A binding site built mostly from helices, with aromatic rings lying among charged and polar side chains, poses a problem of mixed chemistry: a binder has to cover the greasy surface without stranding polar groups away from water or a hydrogen-bond partner. The site here belonged to a GTP-binding protein from the Chryseobacterium group, and the binder was a 124-residue nanobody (VHH).

The target sequence, possibly a single domain of the protein: MNIEQLKKQLDEKQLRHKELFDFLYFKQLPQDEYDKFNKENIHLFEEYRKLSEEIRALKLELMTPEEKLEYYRQKELAKEKYKNS

The starting nanobody: QVQLQESGGGLVQAGGSLRLSCTTSGRTDSIWLLSWFRQAPGEEREFVGAISVSADIEYYADSVKGRFTISRDNAKNTFYLQMNSLKTEDTAVYYCAARVSIPGGSAADNFTYWGQGTQVTVSS

Co-folded model of the target and the binder:
Amino acid sequence: MNIEQLKKQLDEKQLRHKELFDFLYFKQLPQDEYDKFNKENIHLFEEYRKLSEEIRALKLELMTPEEKLEYYRQKELAKEKYKNS
Amino acid sequence: QVQLQESGGGLVQAGGSLRLSCTTSGRTDSIWLLSWFRQAPGEEREFVGAISVSADIEYYADSVKGRFTISRDNAKNTFYLQMNSLKTEDTAVYYCAARVSIPGGSAADNFTYWGQGTQVTVSS
Repeated sequence: MNIEQLKKQLDEKQLRHKELFDFLYFKQLPQDEYDKFNKENIHLFEEYRKLSEEIRALKLELMTPEEKLEYYRQKELAKEKYKNS
Repeated sequence: QVQLQESGGGLVQAGGSLRLSCTTSGRTDSIWLLSWFRQAPGEEREFVGAISVSADIEYYADSVKGRFTISRDNAKNTFYLQMNSLKTEDTAVYYCAARVSIPGGSAADNFTYWGQGTQVTVSS
């Protein structure tokens, strides 16, 4: 897939990701209502999570070598902080 | 199992700027959404902005779009809210929140952890 096709896929997935975010997370719910809401919308939460992973993969594919090195460096630093907490 | 602590609040004049910090600790690798909310006295808590950790996408409420920016420093387990062009209606207690997943659970099995809040007061 060429760079133009990758950018088009990224744009389409980001648009759907925004739609799901607005429905699932933009609005604050009382804590005691989250369990029911989450259960009723489990398929949308699954789609959101899958889109999040796909968007990350496309962004990585579009990165320069220098950007990829910094991405993995930041990811490793976050993991080490968790292990020491 | 995630702790959040806000800092950086204070008094600022309208038109001014302020940067809030939210330091996260505990099981921070399970955080998949980091958000800012705010609440003025007598009002409902209101969404301000969020960053989707896995997608690296920022979302903002219309009322702050173009004025507020979220950023992260993974080395410090800290994310920020840069607030510019502040207005008196931005006066509120600002809260950071983290949504975390349960390992091995479904996408619907998640928890929201809240900080204690930091006061921002914008005077005219």

All structures and outcomes below were computed, by modelling each complex and assessing its interface, and none was measured. Residues are numbered sequentially along each chain, without an antibody numbering scheme.

In the starting model, all three of the nanobody's CDR loops met the target, as did several framework residues. Each trial made one replacement in the baseline, meaning the best design up to that point, and was judged against it.

Trial 1. Carrying S54I, the binder was predicted to bind far better than the starting design. In CDR2, Ser54 had only grazed target Ser52 and Arg56, whereas isoleucine packed against both and against target Glu53. Charged residues have hydrocarbon stems, and the larger, branched side chain probably covered a surface that serine was too short to use. S54I was carried forward.

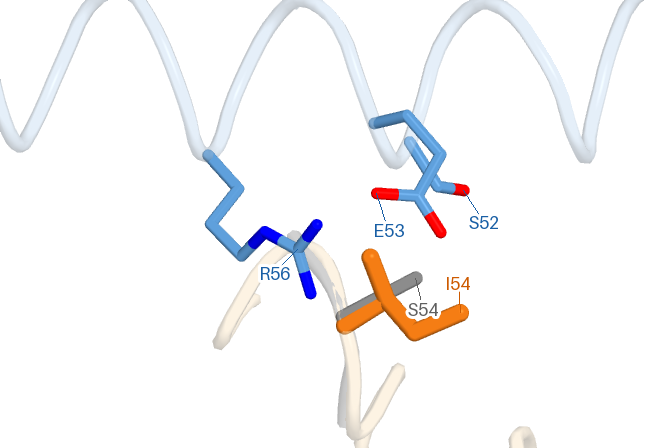
The S54I site with target Ser52, Glu53 and Arg56, showing the old side chain in gray, the new one in orange and target residues in blue. Only one of the repeated predictions is pictured each time, with dashes for its possible hydrogen bonds; the text goes by what most predictions agree on, which may be fewer bonds.

Trial 2. The G26H variant was expected to bind more strongly, and it became the baseline. Gly26 in CDR1 had brushed target Tyr82 and Ser85, and histidine brushed only Tyr82. Elsewhere, the backbone of binder Ala108 gained a hydrogen bond to target Asn38, while binder Asp29 lost its packing against target Tyr82. Histidine's own faint contact did not explain the improvement.

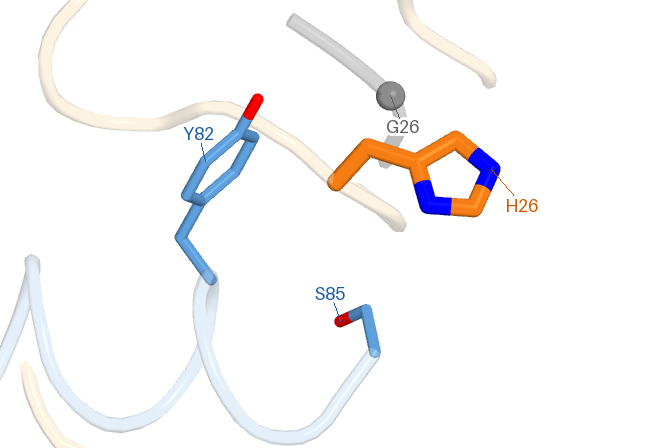
The G26H replacement beside target Tyr82 and Ser85.

Trial 3. With W32F, the nanobody was modelled as associating more readily than the baseline. Trp32 in CDR1 had rested against target Tyr25 and Tyr48, while phenylalanine lay against Tyr48 and Arg49. Binder Ile102 in CDR3 also gained packing with target Phe45, Glu46 and Arg49, although binder Ala108 lost its contacts with target Asn38 and Ile42. The smaller ring may have preserved aromatic packing while letting CDR3 settle against the helix. W32F joined the baseline.

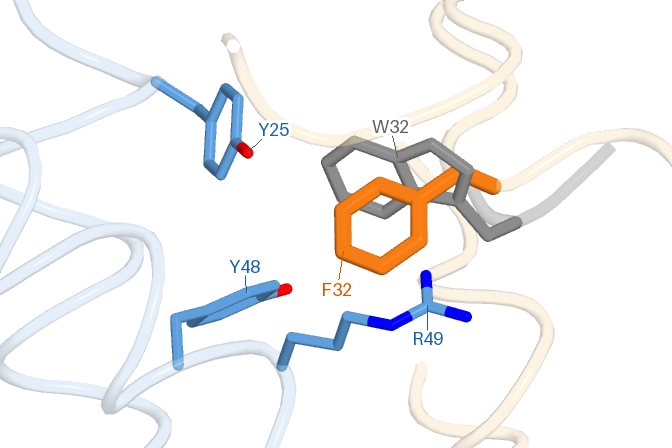
The W32F replacement with target Tyr25, Tyr48 and Arg49.

Trial 4. S101Y gave a predicted affinity that roughly matched the baseline's. Ser101 in CDR3 had scarcely reached target Arg49, and tyrosine packed against it. Other contacts also formed, but binder Phe32 lost its own packing with that arginine, and binder Ser52 lost its hydrogen bond to target Tyr48. The gains and losses apparently cancelled, and serine stayed.

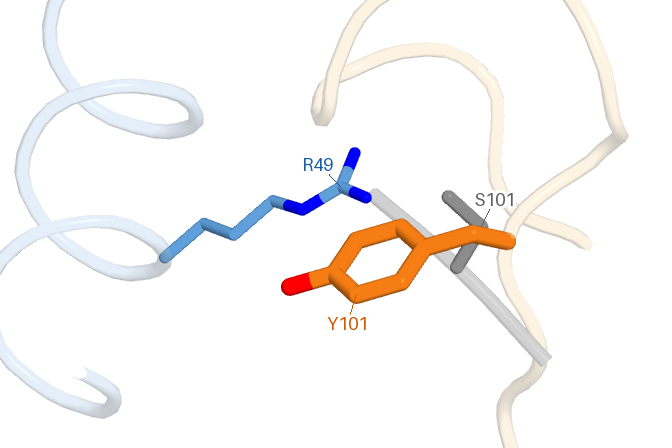
The S101Y replacement next to target Arg49.

Trial 5. Carrying N110Q, the binder was predicted to bind much like the baseline. Asn110 in CDR3 had no lasting contact with the target, and glutamine, one methylene longer, merely skimmed target Asp35 and Asn38. An amide at the rim probably remained mostly in water at either length. The replacement was not kept.

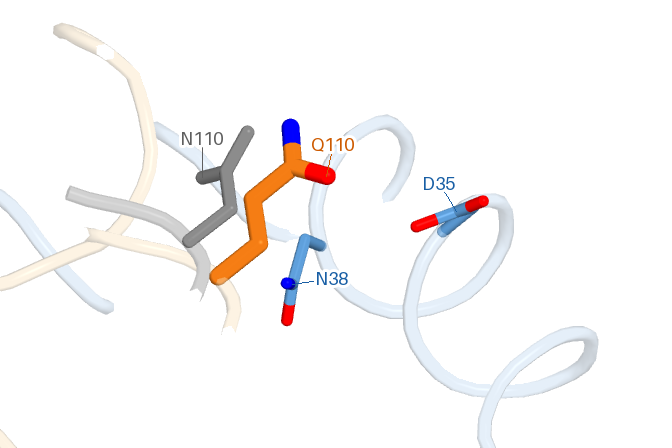
The N110Q replacement with target Asp35 and Asn38.

Trial 6. The A55L variant was expected to bind far less strongly and was set aside. Ala55 in CDR2 had fitted against target Ser52 and Ile55, with its backbone hydrogen-bonded to target Lys59. With leucine, the complex could not be modelled reliably, so there were no new contacts to interpret. A plausible inference was that a space suited to a methyl group could not take a much larger one.

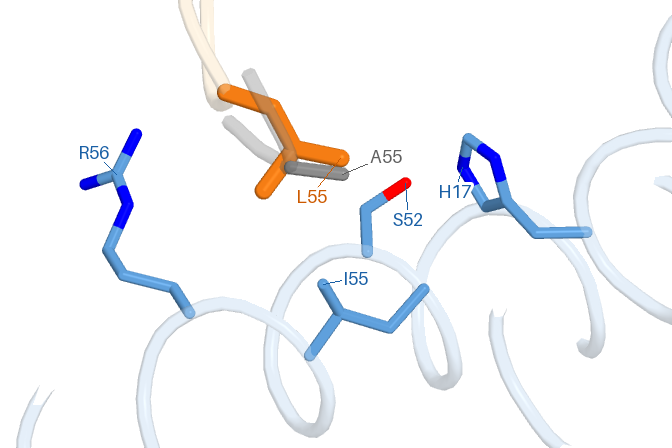
The A55L replacement among target His17, Ser52, Ile55 and Arg56.

Trial 7. With D29E, the nanobody was modelled as associating about as readily as the baseline, which stood unchanged. Asp29 in CDR1 had leaned on target Ala78, whereas glutamate found no steady partner. Binder Arg27 also lost its packing with target Ala78 and Lys79, and binder Asn74 its hydrogen bond to target Gln74. These contacts near the target's C-terminal end therefore seemed to contribute little.

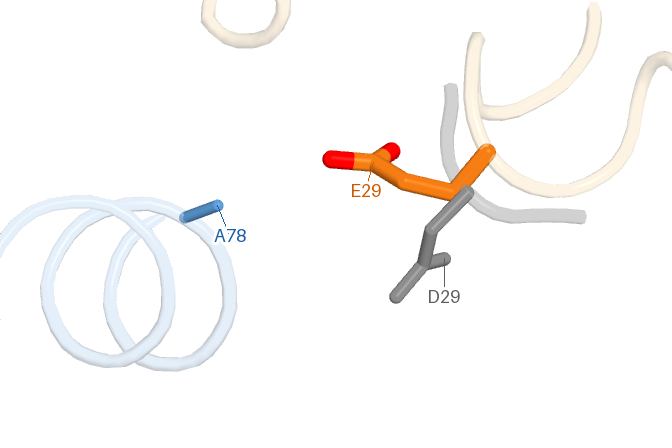
The D29E replacement near target Ala78.

Trial 8. Y59R lowered the predicted affinity greatly and was dropped. Tyr59 in CDR2 had packed against target His17, Lys18 and Phe21 while hydrogen-bonding to His17 and the backbone of Lys18. The arginine variant yielded no trustworthy binding geometry. Arginine can donate hydrogen bonds, but it probably could not reproduce the fit of the ring, and its positive charge may have been unwelcome near target Lys18.

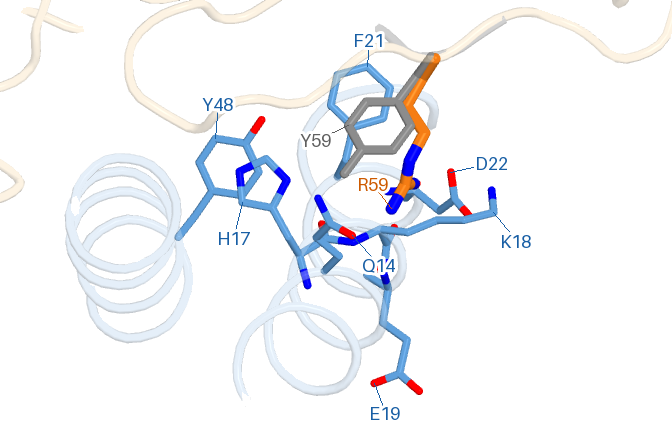
The Y59R variant laid onto the earlier design's pose, with target Gln14, His17, Lys18, Glu19, Phe21, Asp22 and Tyr48.

Trial 9. Carrying H26G, the binder was predicted to bind worse than the baseline, so histidine stayed. By now His26 had no persistent target contact, and the restored glycine only grazed target Tyr82. Neighbouring contacts shifted, with binder Asp29 regaining target Tyr82 and binder Phe32 losing target Arg49. The result agreed with trial 2 and suggested an indirect effect, perhaps because glycine leaves a loop more flexible.

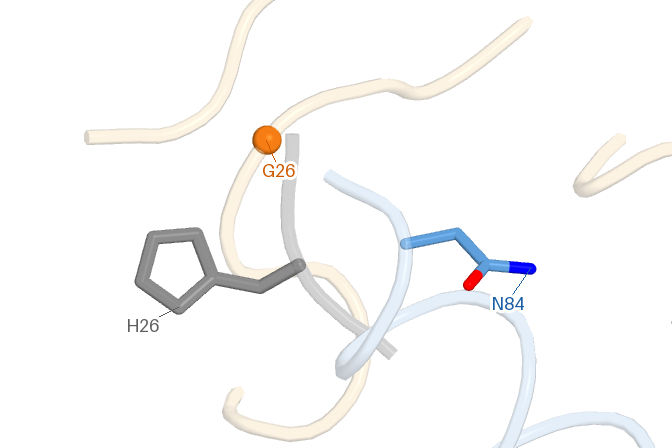
The H26G replacement with target Asn84.

Trial 10. The L33Q variant was expected to bind less strongly and was not retained. Leu33 in CDR1 had sat against the rings of target Phe21 and Tyr25. Glutamine kept both contacts and added a hydrogen bond to target Tyr48, but binder Ser52 lost its bond to the same tyrosine. With one hydrogen bond traded for another, there was probably little to repay the cost of taking an amide out of water.

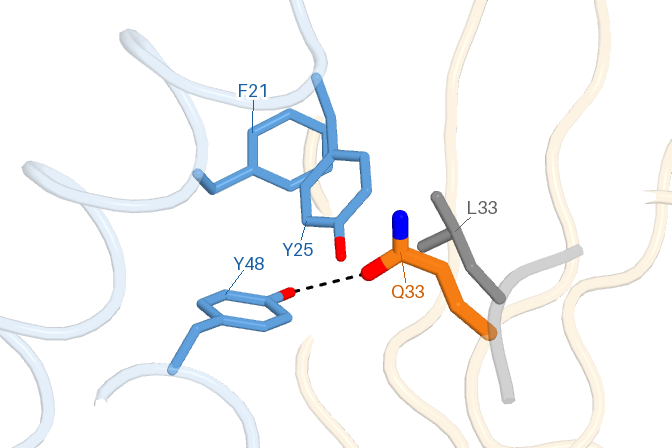
The L33Q replacement among target Phe21, Tyr25 and Tyr48.

Trial 11. With F32D, the nanobody was modelled as associating less readily than the baseline. Phenylalanine's packing against target Tyr48 and Arg49 gave way to a glancing contact with Arg49, and binder Ile102 came away from target Phe45 and Glu46. A carboxylate near an arginine can look attractive on paper, but here it apparently could not make up for the missing ring. Phenylalanine was kept.

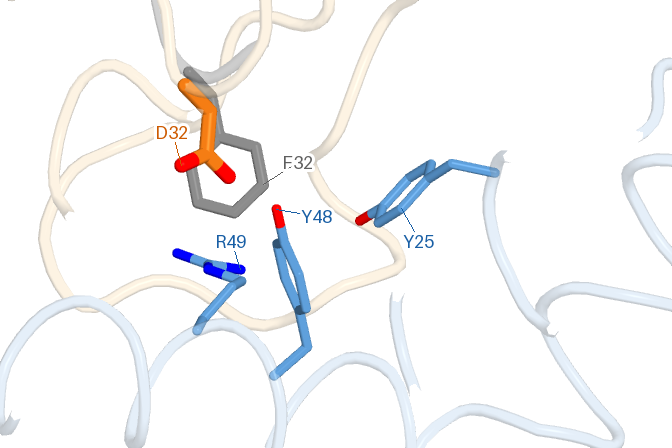
The F32D replacement with target Tyr25, Tyr48 and Arg49.

Trial 12. F32H decreased the predicted affinity and was discarded. Histidine touched target Tyr25 and Tyr48 only lightly. As with aspartate, binder Ser52 lost its hydrogen bond to target Tyr48, and binder Ile102 its packing with target Phe45. Aromaticity alone thus seemed insufficient: tryptophan may have been too bulky for the best fit, and histidine too small and polar.

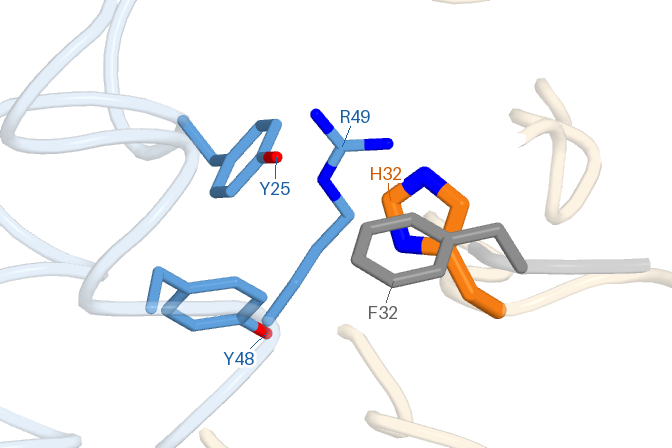
The F32H replacement beside target Tyr25, Tyr48 and Arg49.

Trial 13. Carrying Y59L, the binder was predicted to bind far worse than the baseline, and tyrosine stayed. No dependable placement on the target emerged for this variant. Leucine is hydrophobic but lacks the flat ring and hydroxyl that tyrosine had offered target His17, Lys18 and Phe21. Since a neutral and a charged replacement both did so badly, loss of tyrosine's particular fit was a likelier common cause than charge.

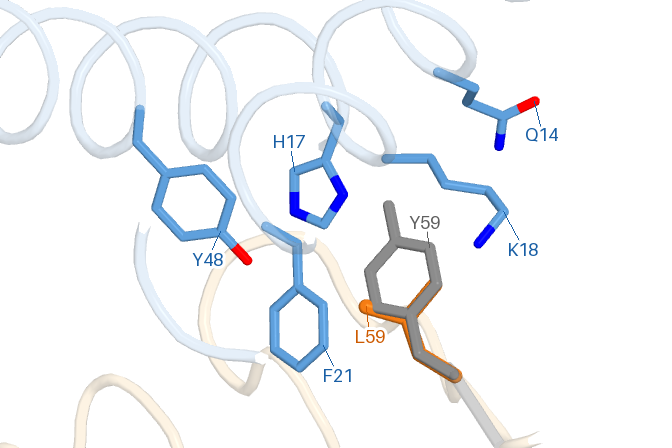
The Y59L replacement with target Gln14, His17, Lys18, Phe21 and Tyr48.

Trial 14. The R99A variant was expected to bind about as strongly as the baseline and was not adopted. Arg99 in CDR3 had lain against target Tyr25, which alanine hardly reached. Nearby, binder Ser101 picked up target Arg49, while binder Ile102 exchanged that contact for one with target Ile42. Either the long side chain had contributed little, or such adjustments covered its loss.

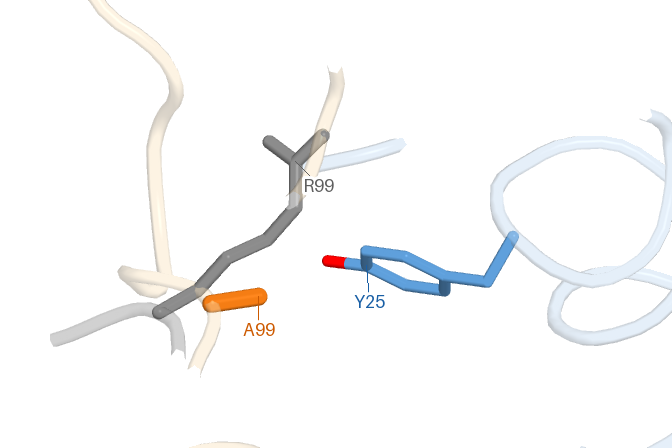
The R99A replacement next to target Tyr25.

Trial 15. With L33Y, the nanobody was modelled as associating far less readily, so leucine remained. Tyrosine still packed against target Phe21 and Tyr25, but the adjacent binder Phe32 lost its contact with target Tyr48, among other changes. A new hydrogen bond from binder Arg45 to target Gln28 did not rescue the design. The larger ring probably crowded a place that leucine had already filled well.

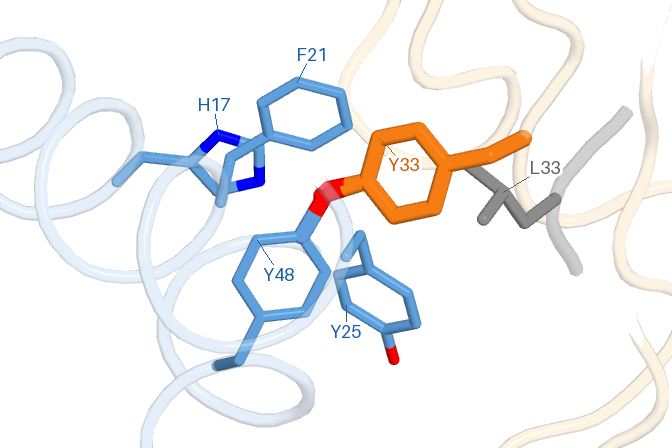
The L33Y replacement among target His17, Phe21, Tyr25 and Tyr48.

Trial 16. I54P reduced the predicted affinity sharply and was rejected. Proline kept contact with target Ser52 and Arg56 but not Glu53, and the nanobody shifted on the target. Binder Ala55 lost its packing with target Ser52 and met Arg56 instead. Proline has less reach than isoleucine and constrains the backbone, so it may have both covered less surface and distorted CDR2.

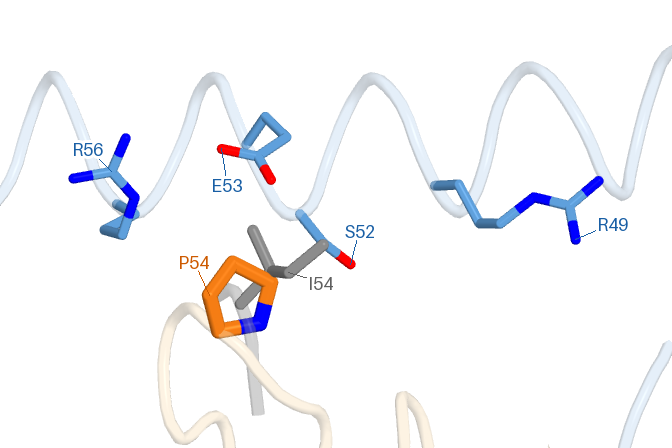
The I54P replacement with target Arg49, Ser52, Glu53 and Arg56.

Trial 17. Carrying I57Q, the binder was predicted to bind worse than the baseline. Ile57 in CDR2 had nestled against target Gln14, His17 and Ile55. Glutamine still packed against the first two and made hydrogen bonds to target Gln14 and Lys59, but it gave up Ile55, and binder Ile54 lost target Arg56. The added bonds, which had to compete with water, were apparently worth less than the lost packing. Isoleucine was retained.

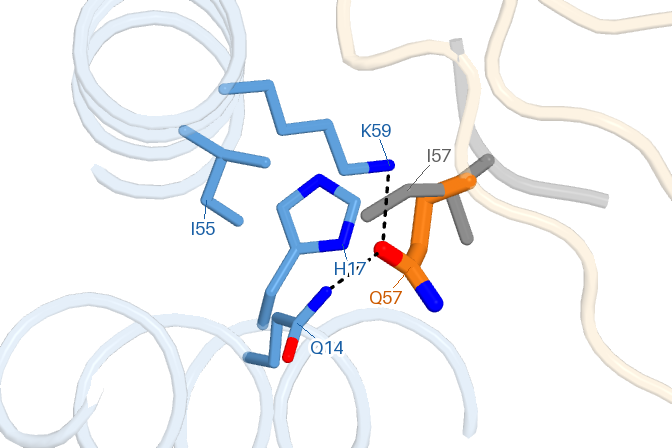
The I57Q replacement among target Gln14, His17, Ile55 and Lys59.

Trial 18. The A55T variant was expected to bind far less strongly and was not kept. Threonine preserved alanine's packing with target Ser52 and Ile55 and the backbone hydrogen bond to target Lys59, so the local contacts did not explain the loss. More distant ones changed, with binder Phe32, for example, leaving target Tyr48 for Tyr25. Taken with A55L, this suggested that even modest extra bulk here disturbed the seating of the nanobody.

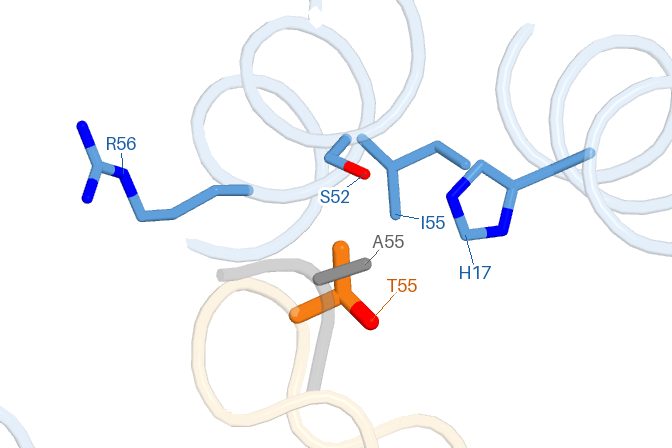
The A55T replacement with target His17, Ser52, Ile55 and Arg56.

The best design overall was the S54I/G26H/W32F variant from trial 3. It was predicted to bind far better than the start, and its interface was modelled with confidence.

Its sequence: QVQLQESGGGLVQAGGSLRLSCTTSHRTDSIFLLSWFRQAPGEEREFVGAISVIADIEYYADSVKGRFTISRDNAKNTFYLQMNSLKTEDTAVYYCAARVSIPGGSAADNFTYWGQGTQVTVSS

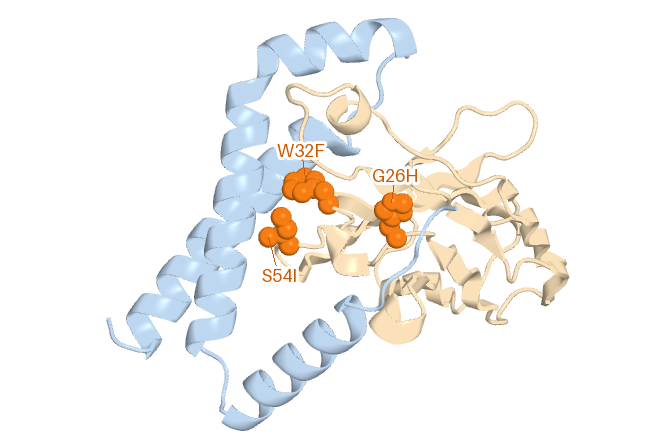
The whole final complex, with the target in pale blue, the binder in pale orange and the S54I/G26H/W32F side chains as orange spheres.

For this target, the predictions favored a closely fitted, largely hydrophobic CDR2. Binder position 54 did best with isoleucine across target Ser52, Glu53 and Arg56, position 55 with a small alanine against target Ser52 and Ile55, and position 57 with isoleucine reaching target His17 and Ile55. Position 59 called for tyrosine, which combined ring packing with hydrogen bonds at target His17 and Lys18. In CDR1, the preference was for medium-sized nonpolar side chains: binder Phe32 against target Tyr48 and Arg49, and binder Leu33 against target Phe21 and Tyr25. Histidine was favored over glycine at binder position 26, for reasons the contacts left open.

Binder positions 29, 99, 101 and 110 each tolerated the one replacement tried, without clear benefit. Binder Phe37, Phe47, Ile102 and Pro103 added packing in the final model but were never varied. The predictions argued against extra bulk at binder positions 33 and 55, proline at 54, arginine or leucine at 59, and polar replacements at 32, 33 and 57, even where these brought new hydrogen bonds.